Scientist: The target is the SAV-6107-like HEPN domain-containing protein from Hoyosella: MRSQMSPAPCVSRPGAGVAAARARDLLRRADQLHAESVSECRADDKFRAAYLAALRGAATVLALYDKPQRRGRRTRNAWVLLEGVSEEWARWSGEFATYSRRRTAFEAGIASATLAEADGLCQLAGEFLDVVHETVFGLREPGAA

The starting design is a minibinder of 81 residues: MSEELIKELEELFFAPPEDFYEKIYALFRKIKKEYSREERRKIYLELYRRAEDLYKKAKGTPKAENIKFALKKLIYYIKRP

Computed backbone of the complex, before any changes:
Amino acid sequence: MRSQMSPAPCVSRPGAGVAAARARDLLRRADQLHAESVSECRADDKFRAAYLAALRGAATVLALYDKPQRRGRRTRNAWVLLEGVSEEWARWSGEFATYSRRRTAFEAGIASATLAEADGLCQLAGEFLDVVHETVFGLREPGAA
Amino acid sequence: MSEELIKELEELFFAPPEDFYEKIYALFRKIKKEYSREERRKIYLELYRRAEDLYKKAKGTPKAENIKFALKKLIYYIKRP
């Protein structure tokens, strides 16, 4: 059996043990993908790793804050779902929107990533994951620069 | 000051692997909170040099993966203190 890390002392919601464990696992995977992006030299691979890291970060937030809804026609697009959590999280979705469109173009074979573009996404994903970490572990103080 | 942070980094590598990710990120958060941009860059460079030395000693052990992860994150933070 794989051993789970102990939850952080500041667990803020009822039922947080399961949701927190899932969130921490998703965030660990996001961190690993981001680290791969940092070390990747090929623009397409760097972009892919950074984008997947950001998606795992969004999934982390959704695991904590996006309750399973009575099913209607909810999208499975993580960025759209993140918009529904709060205005702050919607701002992050907006930051990633251009990159999401670029990813679609890459998958369609229409374009390739540039290294500058991949570096920019890697930096943005890192900023996003820092905020997700602060949220999950309660380490960020309001008003900190 | 950096000496205290280096000790914390070294202690993280002795910690059980399951605790490593939460603790390393808490260390980076502490640095960002407590130090100016200019100070943080110097601290991250110092931590990088120390982690690199530890990695050489830890090759072939389970600790090497945790150290390697830290080296990659430090590269990121050095570029963007």
């Amino acid at each position: 059996m794989r051993s789970q890390m102990s939850p952080a002392p500041c667990v803020s919601r009822p039922g947080a043990g399961v949701a927190a464990a899932r969130a921490r696992d998703l965030l660990r995977r996001a961190d690993q993908l981001h680290a791969e992006s940092v070390s990747e030299c090929r623009a397409d691979d760097k972009f892919r790793a950074a984008y997947l890291a950001a998606l795992r970060g969004a999934a982390t937030v959704l695991a904590l804050y996006d309750k399973p809804q009575r099913r209607g026609r909810r999208t499975r697009n993580a960025w759209v779902l993140l918009e529904g959590v709060s205005e702050e999280w919607a701002r992050w979705s907006g930051e990633f929107a251009t990159y999401s469109r670029r990813r679609t173009a890459f998958e369609a074979g229409i374009a390739s990533a540039t290294l500058a573009e991949a570096d920019g996404l890697c930096q943005l994903a890192g900023e996003f994951l820092d905020v997700v970490h602060e949220t999950v572990f309660g380490l960020r103080e309001p008003g900190a620069a | 000051m950096s000496e205290e942070l280096i000790k914390e980094l070294e202690e993280l590598f002795f910690a059980p692997p399951e605790d490593f990710y939460e603790k390393i990120y808490a260390l980076f958060r502490k640095i960002k909170k407590e130090y100016s941009r200019e100070e943080r860059r110097k601290i991250y460079l110092e931590l990088y040099r120390r982690a690199e030395d530890l990695y050489k000693k830890a090759k072939g052990t389970p600790k090497a993966e945790n150290i390697k992860f830290a080296l990659k994150k430090l590269i990121y933070y050095i570029k963007r203190p």

Where does it sit?

Colleague: Its helices 2 and 4 lie against a helical surface of the target, around R28 to S39 and D119 to F137. All the structures and binding outcomes here come from prediction, and none is measured. Each mutant is compared with the parent, the best design so far.

Scientist: What does K73A do, in binder helix 4?

Colleague: Computed binding goes down sharply. K73 forms a salt bridge with target D31 and a hydrogen bond to H34. Alanine can make neither, and the mutant has no reliable placement on the target.

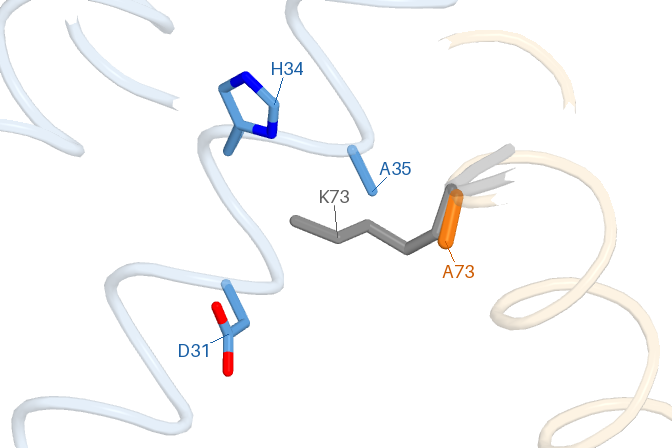
K73A overlaid on the parent's pose near D31, H34 and A35, with the old side chain gray, the new one orange and target residues blue. These views use one predicted model apiece and draw its polar contacts as dashes; the text counts only contacts that most of the models share.

Scientist: And K73S?

Colleague: That is also computed to be strongly unfavorable, with the binding mode again uncertain. Serine is polar but short and neutral, which suggests the position needs lysine's reach, its charge or both.

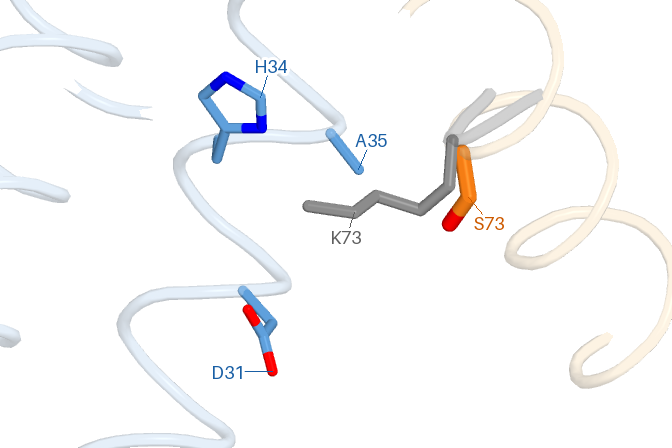
K73S overlaid on the parent's pose near target D31, H34 and A35.

Scientist: What about Y21R, in helix 2?

Colleague: The modelled interaction gets weaker. Y21 rests against target R28, so an arginine here may bring like charges together. The mutant's placement is too uncertain to confirm that.

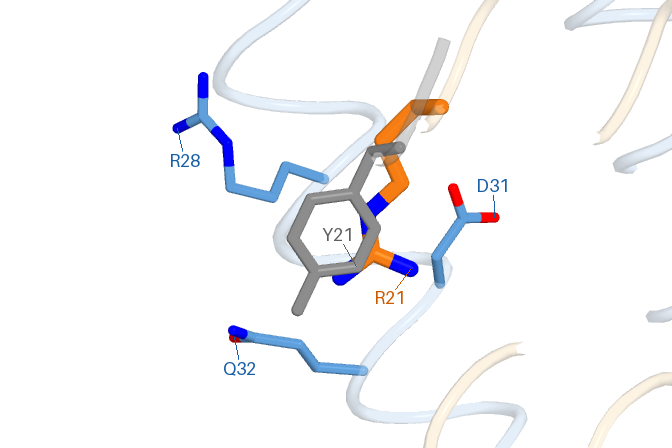
Y21R with target R28, D31 and Q32.

Scientist: How does K72G fare, in helix 4?

Colleague: It is expected to reduce affinity, and no dependable pose emerges. K72 lies against target A35 and S39 and pairs with E36. Glycine gives all that up and may also loosen the helix.

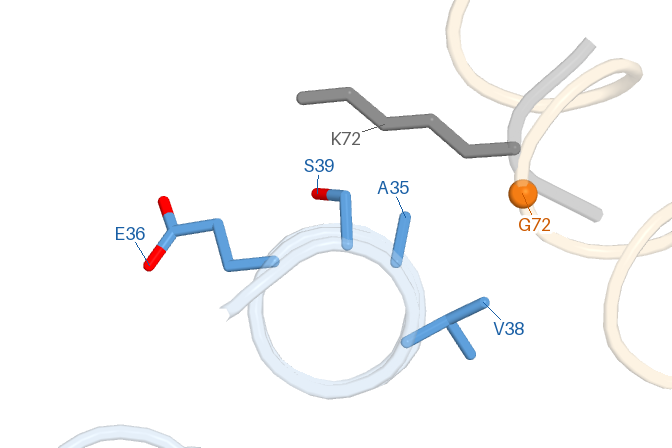
K72G with target A35, E36, V38 and S39.

Scientist: And D19S, in helix 2?

Colleague: Computed binding hardly moves. Neither side chain keeps a lasting contact with the target, and the parent stays.

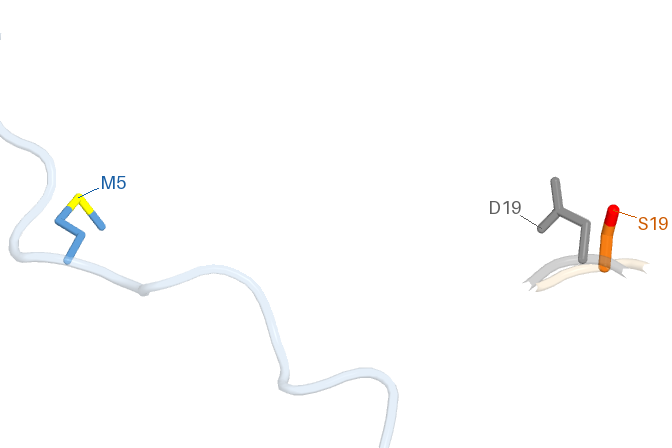
D19S with target M5.

Scientist: What happens with R80A, in the loop after helix 4?

Colleague: The modelled interaction is about as strong as before. R80 lies along target Q123 and E127, forming a salt bridge with the latter, while alanine only grazes Q123. Binder Y77 gains packing on D130, and Y76 loses it on V38. The salt bridge seems dispensable, but we keep the starting design.

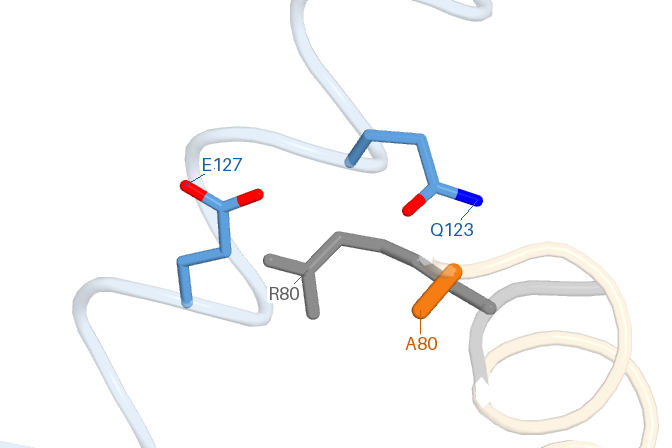
R80A with target Q123 and E127.

Scientist: What about Y77R+R80Y?

Colleague: Computed binding goes up greatly, and this becomes the parent. At 77, a hydrogen bond to target D130 becomes a salt bridge, which suits that acidic residue. Y80 gives up the E127 pairing, lies against C122 and Q123, and hydrogen-bonds to D119.

The binder also shifts. In helix 2, Y25 gains a hydrogen bond to target H133, and A26 and R29 reach L139. In helix 4, F69 and K72 leave A35, and K73 loses its bond to H34. With both edits arriving together, neither can take the credit alone.

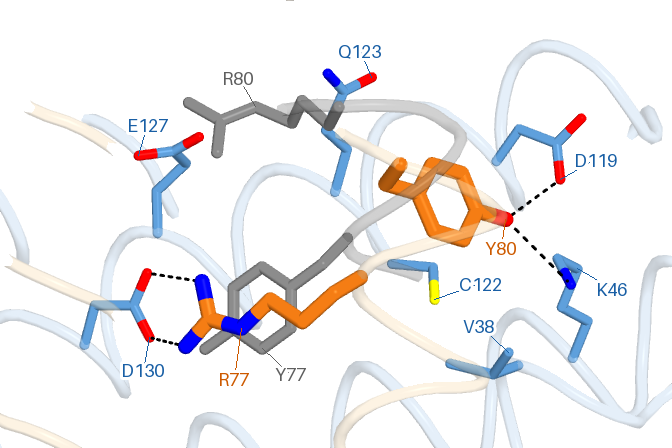
Y77R+R80Y with target V38, D119, C122, Q123, E127 and D130.

Scientist: On that parent, what does Y76F do in helix 4?

Colleague: It is computed to be unfavorable. Phenylalanine keeps tyrosine's packing on target H34, V38 and G126 and adds Q123. However, binder Y21 and Y25 lose their hydrogen bonds to H133, and A26 leaves L139. The hydroxyl may help set the pose, though it has no steady hydrogen bond in this parent.

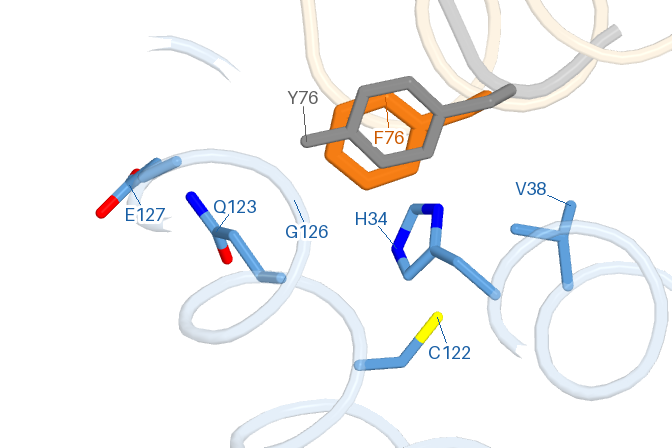
Y76F with target H34, V38, Q123 and G126.

Scientist: And R77K?

Colleague: Computed binding drops. Lysine still forms the salt bridge to target D130, while binder K72 regains A35 and Y21 loses its bond to H133. Charge alone seems insufficient, perhaps because arginine's broad tip holds a carboxylate in a better geometry.

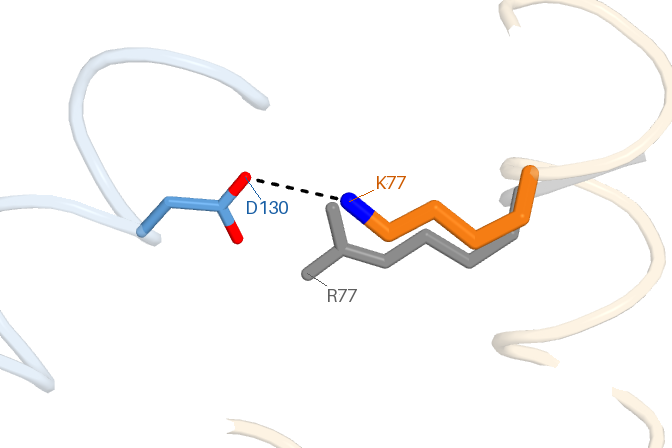
R77K with target D130.

Scientist: How about Y76L?

Colleague: The modelled interaction gets much weaker, and the binder finds no convincing position. Leucine fares worse than phenylalanine, so I infer that the surface over target H34, V38 and G126 prefers a flat ring, with tyrosine the best of those tried.

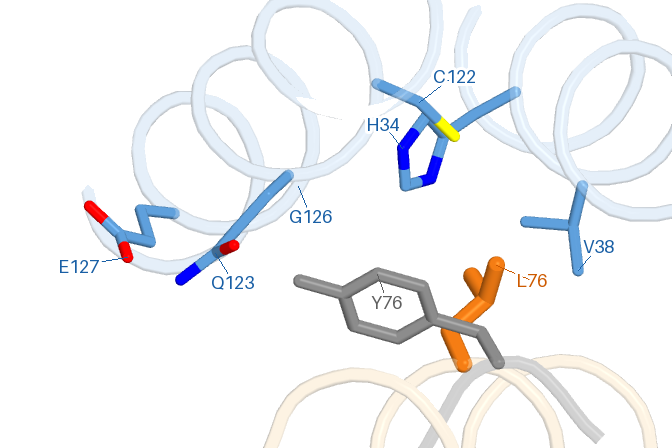
Y76L with target H34, V38 and G126.

Scientist: What does R77F give?

Colleague: It is expected to reduce affinity. The uncharged ring only brushes target D130, so the salt bridge goes. Helix 2 also loses its contacts with L139 and the bond from Y21 to H133. New contacts elsewhere, including binder Y25 on target D31, apparently don't compensate.

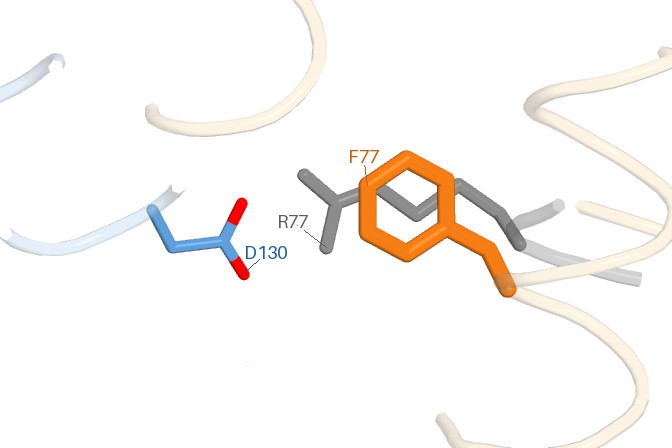
R77F with target D130.

Scientist: Back in helix 2, what about Y21T?

Colleague: Computed binding is essentially unchanged, so the parent stays. Here Y21 lies against target R28, H133 and F137 and hydrogen-bonds to D31 and H133, whereas threonine just skims H133 and F137. Helix 4 may make up the difference: K72 meets A35, I75 meets V38, and Y76 bonds to the backbone of Q123.

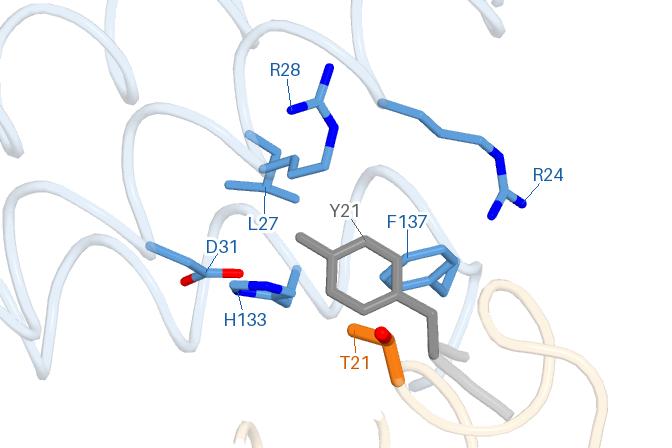
Y21T with target R28, D31, H133 and F137.

Scientist: And R50K, in helix 3?

Colleague: The modelled interaction gets stronger, and the edit is carried forward. Neither residue holds a contact with the target, so the contacts offer no direct explanation. Elsewhere, binder Y21 trades its hydrogen bonds to target D31 and H133 for one to Q32, leaves F137 and rests on D31. Binder F69 returns to A35. Any effect is presumably indirect.

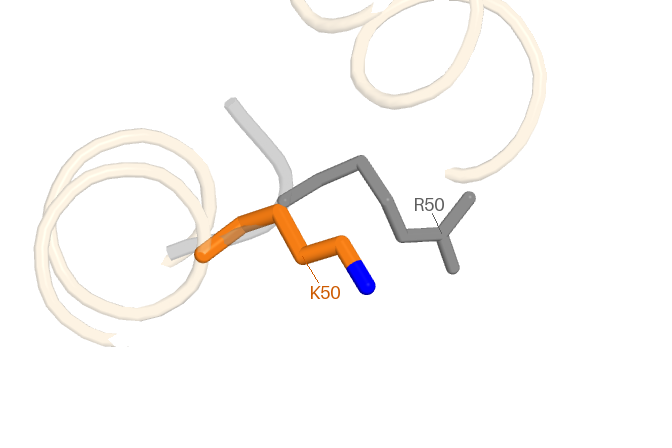
R50K, with no target residue near enough to be drawn.

Scientist: What does Y25W do, in helix 2?

Colleague: It is expected to enhance affinity, and it joins the parent. Y25 lies against target D130, H133, E134 and L139 and hydrogen-bonds to the D130 backbone. Tryptophan keeps H133 and E134, drops the others and reaches F137, while binder Y21 comes off D31. The larger ring plausibly fits this partly aromatic patch well enough to outweigh the lost bond.

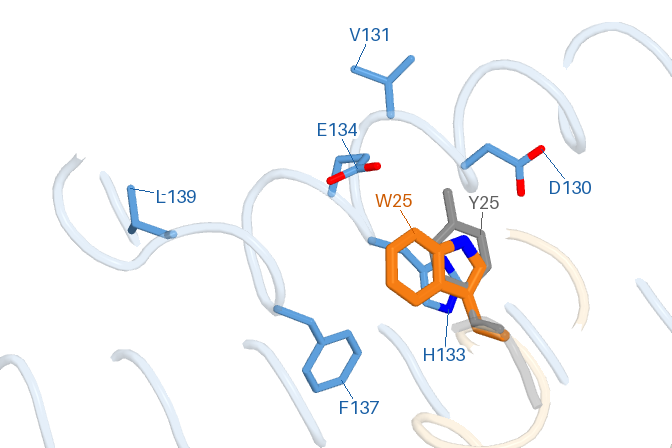
Y25W with target D130, H133, E134, F137 and L139.

Scientist: And E22D, in the same helix?

Colleague: Computed binding stays level. E22 leans on target F137, while the shorter aspartate forms a salt bridge with R24 instead, and binder W25 gains a hydrogen bond to D130. It looks like an even trade, and E22 stays.

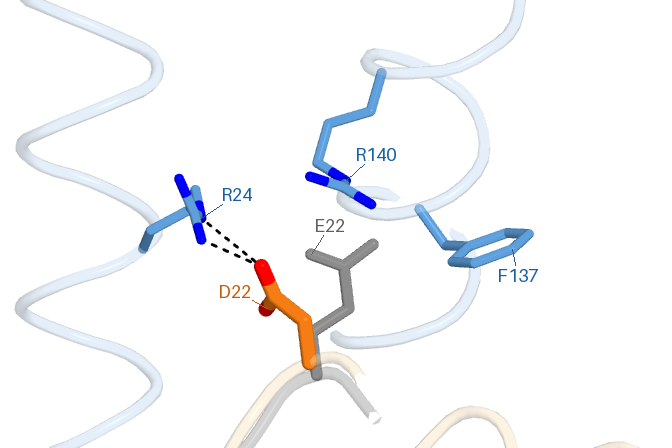
E22D with target R24 and F137.

Scientist: How does F69I fare, in helix 4?

Colleague: Computed binding goes down. F69 covers target D31 and A35, but the shorter, branched isoleucine makes no lasting contact, probably for lack of reach. Binder K73 also loses its hydrogen bond to H34, and Y21 loses its bond to Q32 while settling on D31.

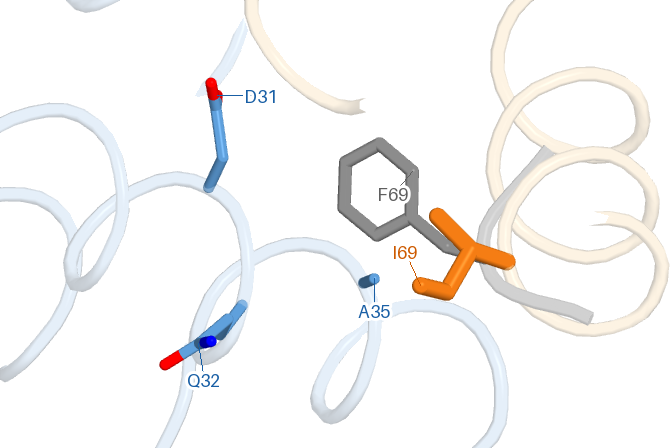
F69I with target D31, Q32 and A35.

Scientist: What about Y21L?

Colleague: It is computed to be highly unfavorable. Tyrosine now rests on target R28 and Q32 and hydrogen-bonds to Q32. Leucine loses Q32 and nestles among L27, R28, D31, H133 and F137, while binder K72 and K73 lose their packing on S39 and D31. Leucine may draw the binder into a poorer fit. The lost bond is a doubtful explanation by itself, since threonine is tolerated in an earlier parent.

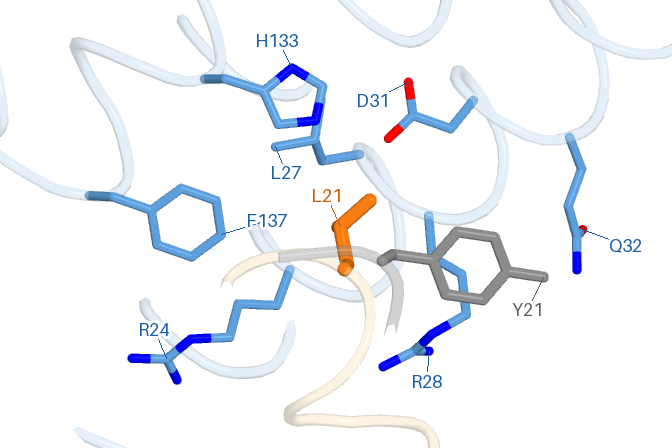
Y21L with target L27, R28, D31, Q32, H133 and F137.

Scientist: Which design comes out best overall?

Colleague: The one carrying Y25W+R50K+Y77R+R80Y. It has a confidently modelled interface and is predicted to bind far better than the start: MSEELIKELEELFFAPPEDFYEKIWALFRKIKKEYSREERRKIYLELYRKAEDLYKKAKGTPKAENIKFALKKLIYRIKYP

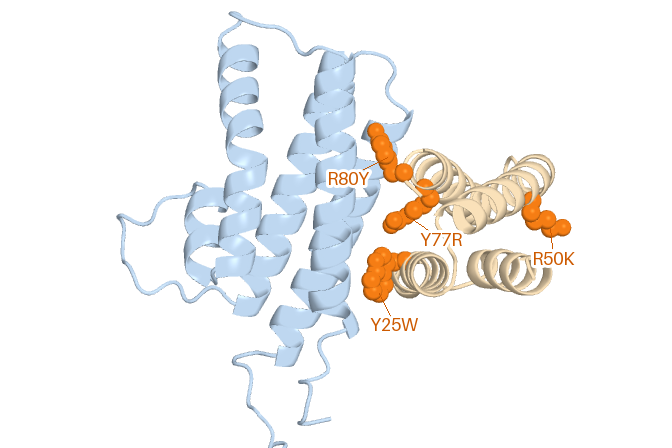
The final complex, with the target pale blue, the binder pale orange and the side chains that differ from the start as orange spheres.

Scientist: So what does this target want from a binder?

Colleague: The predictions favor long, positive side chains facing its aspartates: lysine at binder 73 for D31, and arginine at 77 for D130. They also favor rings on its helical faces: tyrosine at 76 over H34, V38 and G126, phenylalanine at 69 over D31 and A35, and tryptophan at 25 against H133, E134 and F137.

Keep binder K72 by target A35 and S39, and Y21 by R28 and Q32, though threonine at 21 is neutral where tried. Y80 is supported only together with R77, and K50 is favored for unclear reasons. The edits tried at 19 and 22 matter little.

The predictions argue against alanine or serine at 73, glycine at 72, isoleucine at 69, and arginine or leucine at 21. At 76 and 77, even the close substitutes phenylalanine and lysine, respectively, lower computed binding, as do leucine at 76 and phenylalanine at 77.